The starting design is a 116-residue nanobody (VHH) directed at a non-ribosomal peptide synthetase from Gordonia, of which the sequence here may be a single domain.

Target sequence: MAVMMAELLEDIRRRAEATPRLVAVRLGEEVVSYGALHESITSYEAVMDRHGMSQEAAFHAGLMHCVPALTQIEGVAERNRVTSEIVAWLGRGIDGGEGRHLRAVS

Starting design: QLQLVESGGGLVQAGGSLRLSCTASGSSDILGWFRQGPGKEREFVAIIIPVFDLTYYVDSVKGRFTISRDNAKNTLYLQMNSLKSEDTAVYYCAALDPSGIHWAYWGKGTRVTVSS

Folding the sequences together gives this model.
Amino acid sequence: MAVMMAELLEDIRRRAEATPRLVAVRLGEEVVSYGALHESITSYEAVMDRHGMSQEAAFHAGLMHCVPALTQIEGVAERNRVTSEIVAWLGRGIDGGEGRHLRAVS
Amino acid sequence: QLQLVESGGGLVQAGGSLRLSCTASGSSDILGWFRQGPGKEREFVAIIIPVFDLTYYVDSVKGRFTISRDNAKNTLYLQMNSLKSEDTAVYYCAALDPSGIHWAYWGKGTRVTVSS
């Protein structure tokens, strides 16, 4: 999936405003709503910006904070694969991309 | 309580290398390195987000320092190559608080001295 990070973050923000309790991500037994996801990303934005870091850094830090199971994946390749699937799912309605995904209810 | 313990500091000649380690006693998603040189304020050095090898460095160390993390050992590393006298500092490992807003947890630091 090739989705600009700014577009993804804006879509998450809009969904968090409209339907904060809808599930954005499910991984194993972990269930993360749009509201929780947006709040987590926002918490990291100020710190990441202070150090000259990208919106991508804030997004990934916030996602990992919300979905601790990602940090439990020891293999780097597997962690990246699972994360890519989550990102593809979150961006599914933005550019019409055909990504792999973890099933999420939205 | 998260505890951070740095090691690997020492005396090294300019052009040399050192590898710093930081072991965390609890879980934290985001760890980073800071340093404080003589007469200077503490400054950010490097951070790693352990997905897609997302790493960020202060400009003065880019290309010379490499941050990495072994999540299984809960250990953060800083490989420092081509050391310069200006790299002389106490190096601190730090962790963001659970909210991700500020660097709430700090080690005691490990001293690096680069001699000419």
């Amino acid at each position: 999936m090739a989705v600009m990070m700014a577009e993804l973050l804006e879509d998450i923000r809009r969904r968090a405003e409209a339907t904060p309790r809808l599930v954005a991500v499910r991984l194993g037994e972990e269930v993360v709503s749009y509201g929780a996801l947006h709040e987590s990303i926002t918490s990291y934005e100020a710190v990441m910006d202070r150090h000259g870091m990208s919106q991508e850094a804030a997004f990934h830090a916030g996602l990992m904070h919300c979905v601790p199971a990602l940090t439990q994946i020891e293999g780097v390749a597997e962690r990246n694969r699972v994360t890519s699937e989550i990102v593809a799912w979150l961006g599914r309605g933005i550019d019409g991309g055909e990504g792999r995904h973890l099933r999420a209810v939205s | 309580q998260l505890q951070l313990v740095e090691s690997g500091g020492g005396l090294v000649q300019a052009g040399g290398s050192l590898r710093l380690s930081c072991t965390a006693s609890g879980s934290s998603d985001i760890l980073g390195w800071f340093r404080q040189g003589p007469g200077k304020e503490r400054e950010f050095v490097a951070i790693i987000i352990p997905v897609f090898d997302l790493t960020y460095y202060v400009d003065s160390v880019k290309g010379r320092f490499t941050i990495s993390r072994d999540n299984a050992k809960n250990t953060l590393y800083l490989q420092m190559n081509s050391l310069k006298s200006e790299d002389t500092a106490v190096y601190y490992c730090a962790a963001l608080d659970p909210s991700g807003i500020h660097w709430a947890y700090w080690g005691k630091g490990t001293r690096v001295t680069v001699s000419s």

All structures and outcomes here come from computational prediction; none is measured in an experiment. Target residues are marked as such, and all others belong to the binder.

The nanobody sits against a mostly helical surface. F34, F44 and W103 meet target H51, I47 lies against target M48 and M53, and L96 touches target Y44 and V47. I49, F52 and L54 gather around target H60, while P50 and V51 rest on target M64. Y56 touches target M53 and A57 and hydrogen-bonds to target S54.

## Candidate 1: V51I

V51I leaves predicted binding essentially unchanged. Valine touches only target M64, whereas the longer isoleucine also reaches target H60 and T83. The added contact brings no evident benefit, and the starting design remains the incumbent, the best design so far.

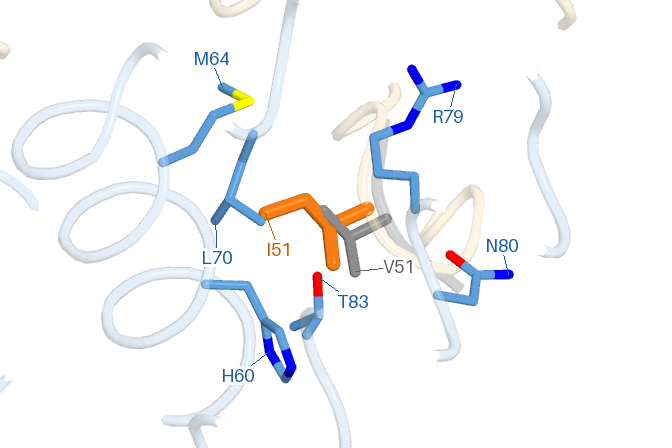
V51I is shown with target H60, M64, L70, R79, N80 and T83, with the old side chain gray, the new one orange and target residues blue. Throughout, dashed lines are the polar contacts of just the one model drawn; the text follows the consensus of the predictions, so the two can differ.

## Candidate 2: V51I/H102E/W103F

V51I/H102E/W103F is predicted to improve binding and becomes the incumbent. Where H102 only grazes target V47, glutamate forms a salt bridge with target R50 and a hydrogen bond to target H51. F103 trades tryptophan's hydrogen bond for a seat against target V47, H51 and M53, and I51 extends to target T71 and R79. Since V51I alone is neutral, the charge pair, the nonpolar ring or both probably account for the gain.

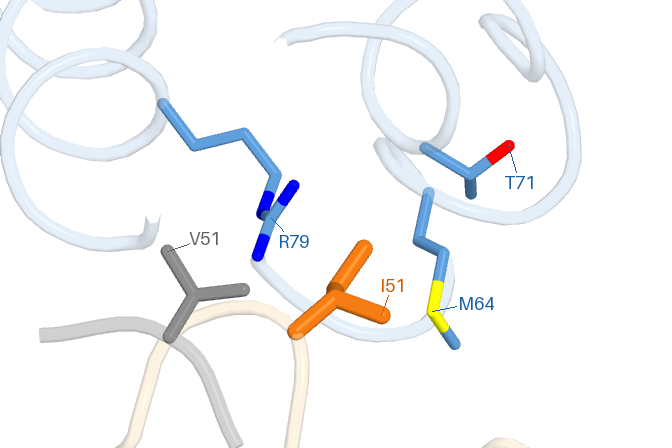
V51I is shown with target M64, T71 and R79, the old binder overlaid on the new pose.

## Candidate 3: Y56F

With Y56F, computed binding goes up, and the change is kept. In the incumbent, tyrosine lies against target E56 and A57 and hydrogen-bonds to target H60. Phenylalanine retains the packing without that bond, which suggests that the hydroxyl does not repay the cost of leaving water.

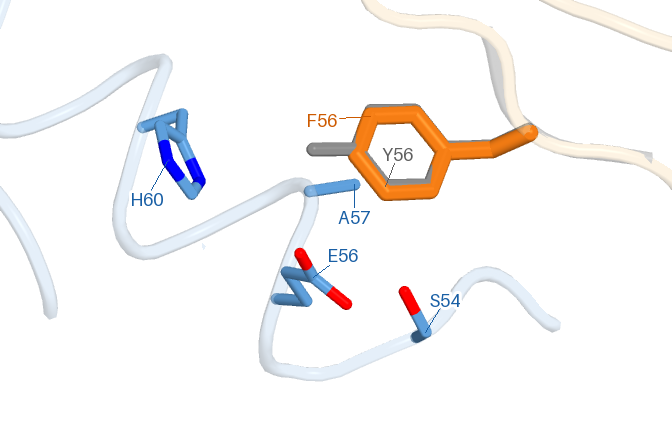
Y56F is shown with target S54, E56, A57 and H60.

## Candidate 4: D29V/I51K

The predicted effect of D29V/I51K is negative, so the incumbent stands. Both positions still touch target M64. Lysine adds a hydrogen bond to the backbone of target T71 but brings positive charge close to target R79. Repulsion is a plausible cause, although D29V may also contribute.

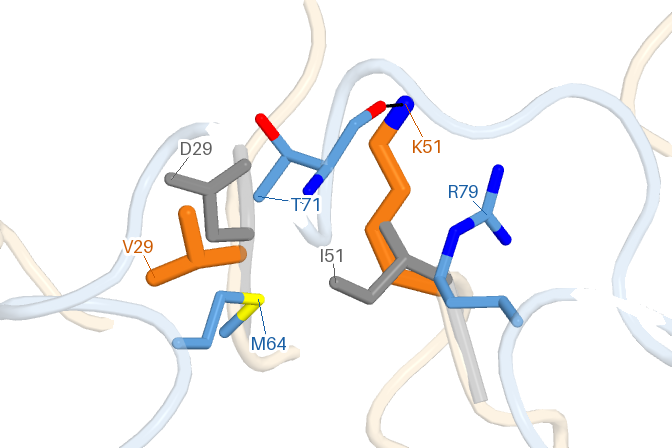
I51K and D29V appear with target M64, T71 and R79.

## Candidate 5: F52R

F52R is predicted to impair binding severely and is dropped. Phenylalanine nestles among target H60, M64 and L70. Arginine hydrogen-bonds to target H60 and touches target T83, but abandons the methionine and leucine. A charged group apparently cannot replace the ring on this largely nonpolar patch.

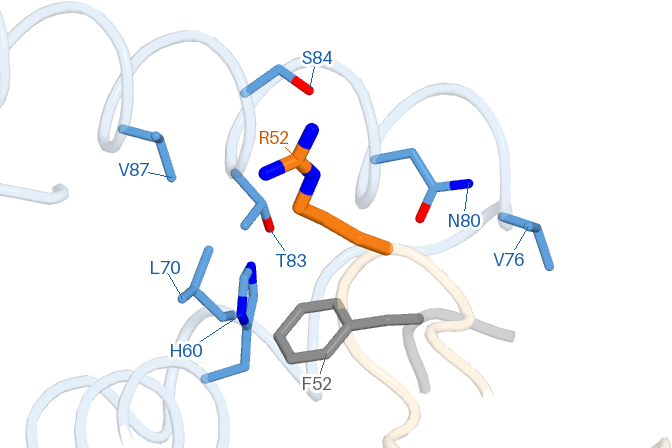
F52R appears with target H60, L70, V76, N80, T83, S84 and V87.

## Candidate 6: F103H

With F103H, the modelled interface deteriorates sharply, and F103 stays. Histidine keeps the contact with target V47 but loses target H51 and M53. Its smaller, more polar ring probably fills this site poorly.

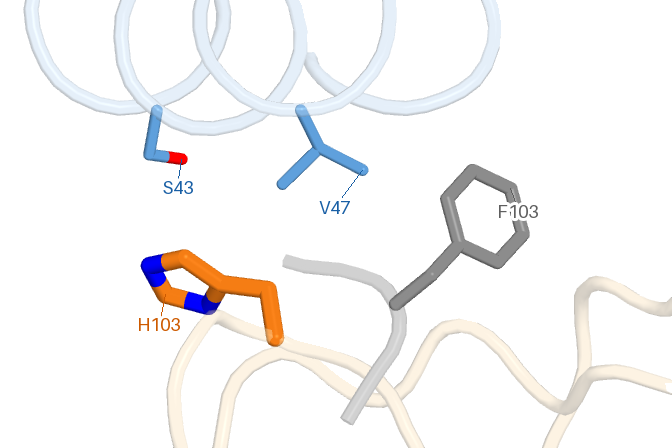
F103H appears with target S43 and V47, the old binder overlaid on the new pose.

## Candidate 7: L54N

L54N is predicted to diminish binding greatly and is not kept. Leucine leans on target H60; asparagine does too, and adds a hydrogen bond. Meanwhile, F52 loses target M64. As with F52R, a new bond to this histidine seems a poor exchange for nonpolar cover.

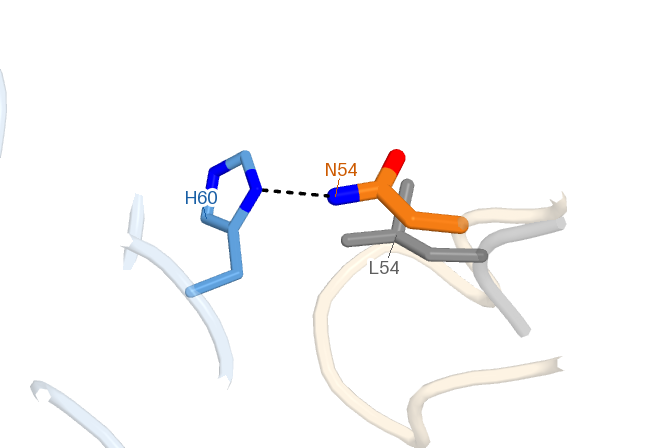
L54N is shown beside target H60.

## Candidate 8: I47V/I51V/F56Y

Computed binding goes down with I47V/I51V/F56Y, leaving the incumbent in place. The shorter V47 holds target M53 but no longer reaches target M48. V51 trades packing against target R79 for target T71, and Y56 loses target E56. Undoing the favorable Y56F probably contributes, though the changes are not separated here.

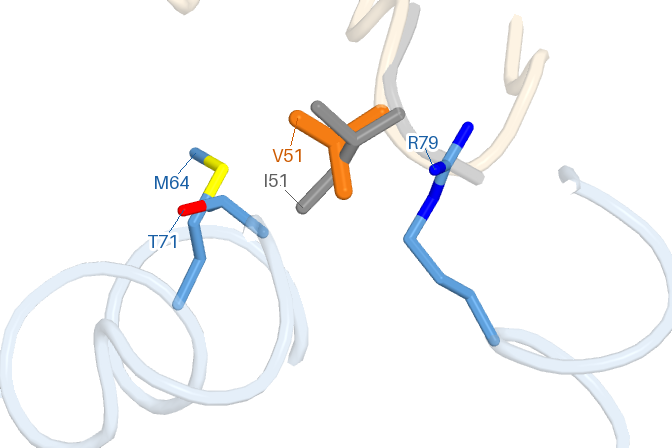
I51V is shown with target M64, T71 and R79.

## Candidate 9: I49T/F56Y/I101L

I49T/F56Y/I101L has a strongly negative predicted effect and is discarded. In the incumbent, I49 touches target H60, A61 and M64, F56 meets target E56 and A57, and I101 meets target S43 and Y44. The variant cannot be placed reliably on the target, so no new contacts are available to explain the loss.

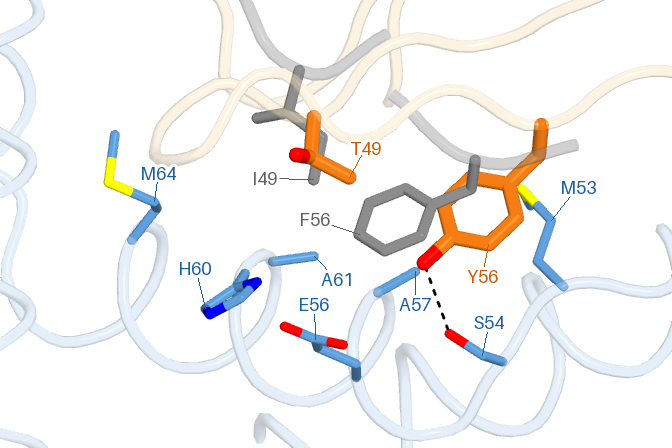
F56Y and I49T are shown with target M53, S54, E56, A57, H60, A61 and M64.

## Candidate 10: D29H/I47L/F103L

D29H/I47L/F103L is predicted to impair binding greatly, and the incumbent holds. H29 still touches target M64, but L47 loses target M48, and L103 gives up target V47 and M53, retaining only target H51. Thinner nonpolar packing is a likely cause, though no single change can be blamed.

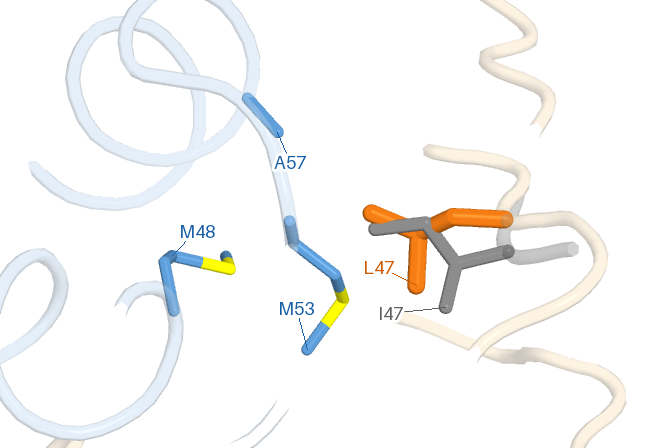
I47L appears with target M48, M53 and A57.

## Candidate 11: D29M/P50W/L96Y

Under D29M/P50W/L96Y, computed binding goes down steeply, and none of the changes is kept. Beforehand, D29 touches target M64, P50 skims target V76 and L96 rests on target Y44. The larger replacements may crowd the interface, but without a dependable modelled complex this remains conjecture.

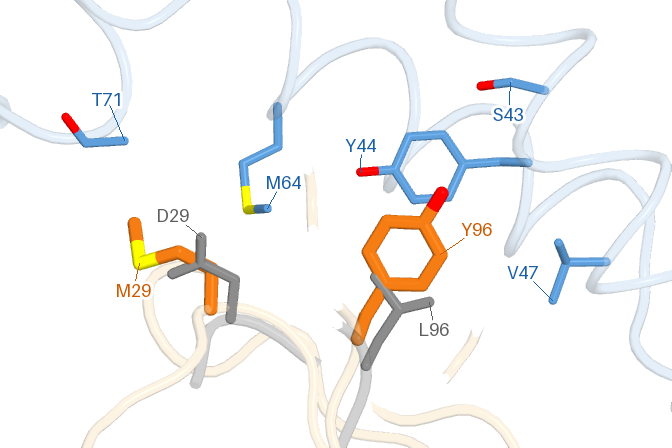
L96Y and D29M appear with target S43, Y44, V47, M64 and T71.

## Candidate 12: I51V

The predicted effect of I51V is neutral, so I51 stays. Valine preserves the contact with target M64 and the backbone hydrogen bond to target R79. Either branched, nonpolar residue appears adequate, which points to I47V or F56Y as the source of the loss in candidate 8.

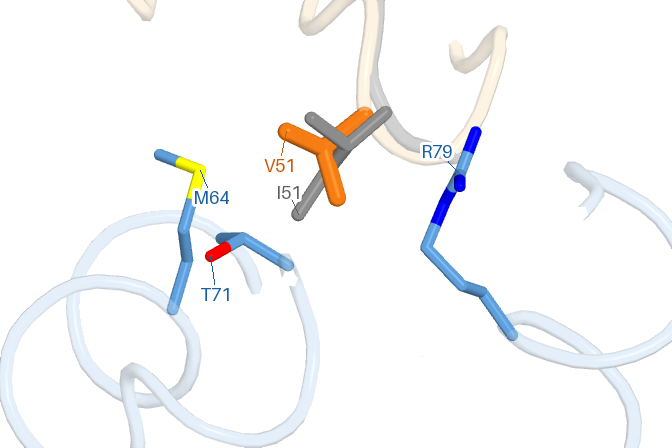
I51V appears with target M64, T71 and R79.

## Candidate 13: P50V/P98T

P50V/P98T is predicted to boost binding and becomes the incumbent. Direct contacts do not explain this: V50 has no steady partner where proline skimmed target V76, and T98, like P98, only brushes target Y44 and H65. Elsewhere, F52 gains target T83, D53 gains target V76 and I101 gains target H65, while I30 loses target Y44 and I49 loses target M64. Removing rigid prolines may let the loops settle differently.

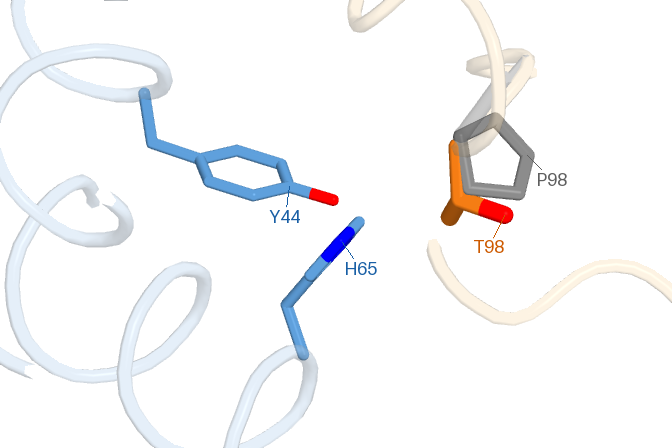
P98T is shown with target Y44 and H65.

## Candidate 14: F103N

The modelled interface deteriorates severely with F103N, which is rejected. Phenylalanine spans target V47, H51 and M53, whereas the small, polar asparagine makes no lasting contact. The binder also shifts, and D29 and I30 lose target M64, suggesting that the ring helps anchor the whole pose.

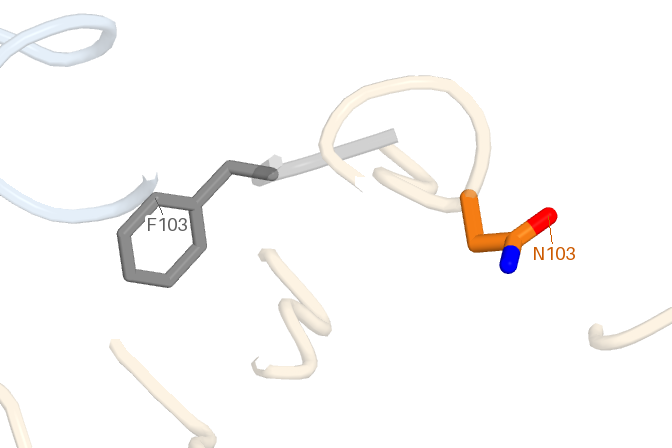
F103N is shown with the old binder overlaid on the new pose and no target residue near enough to draw.

## Candidate 15: F52M/F56M

F52M/F56M is predicted to diminish binding sharply, so both rings stay. M56 preserves the contacts with target E56 and A57. M52 keeps only its backbone hydrogen bond to target N80, losing target H60, M64, L70, R79 and T83. This implicates position 52, where a flexible chain may not replace a flat ring, but the change is not isolated.

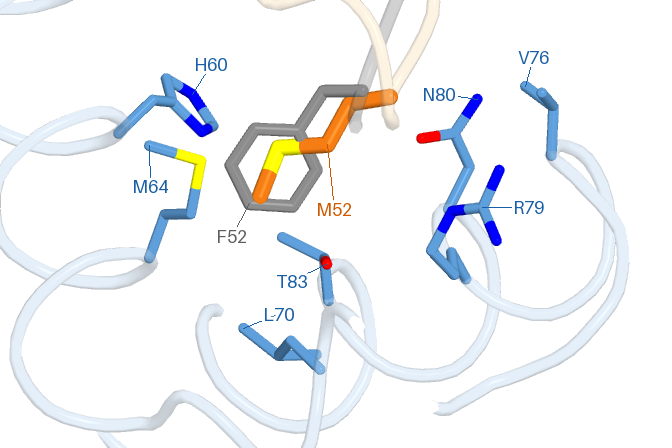
F52M is shown with target H60, M64, L70, V76, R79, N80 and T83.

## Candidate 16: I51T/E102Q

With I51T/E102Q, computed binding goes down, and the incumbent is retained. Threonine keeps the backbone hydrogen bond to target R79 but no longer lies against that residue. Uncharged glutamine forfeits the salt bridge with target R50 and merely grazes target V47. Either loss could account for the decline.

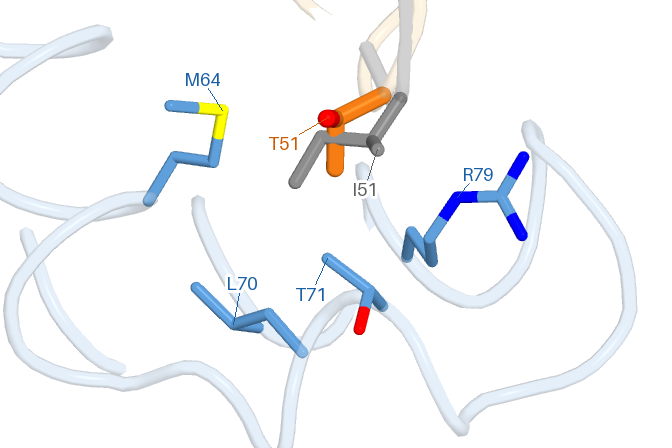
I51T appears with target M64, L70, T71 and R79.

## Candidate 17: T98I

T98I makes no appreciable difference to predicted binding and is not adopted. Threonine only brushes target Y44 and H65, while isoleucine settles against the histidine. The closer contact apparently adds little.

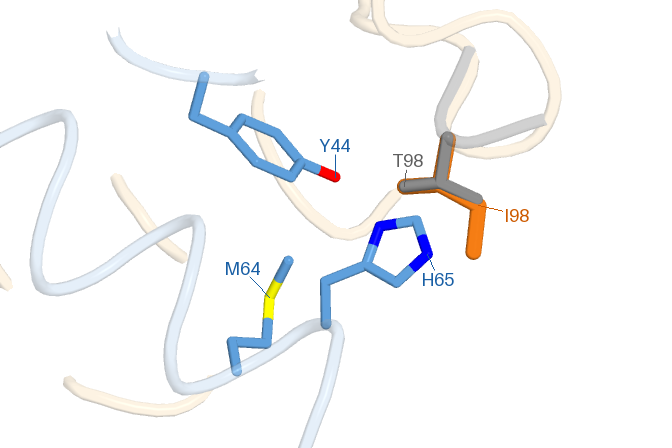
T98I appears with target Y44, M64 and H65.

## The resulting design

The overall best is candidate 13, which carries P50V/V51I/Y56F/P98T/H102E/W103F. Its interface is modelled with confidence, and it is predicted to bind far better than the starting design.

Final sequence: QLQLVESGGGLVQAGGSLRLSCTASGSSDILGWFRQGPGKEREFVAIIIVIFDLTFYVDSVKGRFTISRDNAKNTLYLQMNSLKSEDTAVYYCAALDTSGIEFAYWGKGTRVTVSS

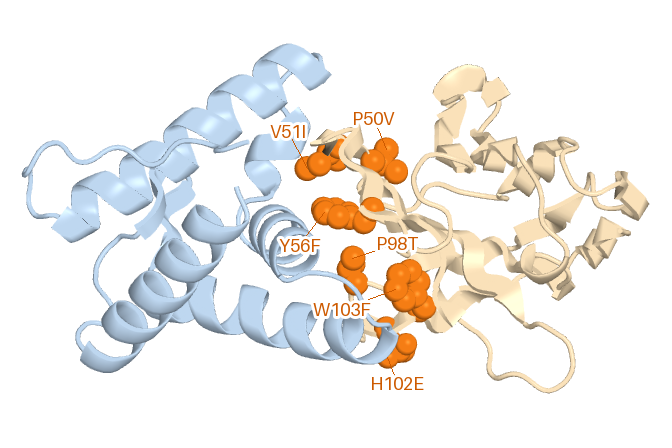
The final complex is shown with the target pale blue, the binder pale orange and side chains that differ from the start as orange spheres.

For this target, the predictions favor a largely nonpolar binding face built around two phenylalanines: F103 against target V47, H51 and M53, and F52 against target H60, M64 and L70. They also favor leucine over asparagine at position 54, beside target H60, and phenylalanine over tyrosine at 56. Position 51 accepts valine or isoleucine, and position 98 threonine or isoleucine.

Support is less direct, coming only from combined changes, for E102 opposite target R50, for isoleucine at 47 to reach target M48, and for replacing the prolines at 50 and 98. Similar evidence argues against positive charge at 51, near target R79. The clearest predicted liability is a polar or charged replacement at 52, 54 or 103, even when it offers a new hydrogen bond.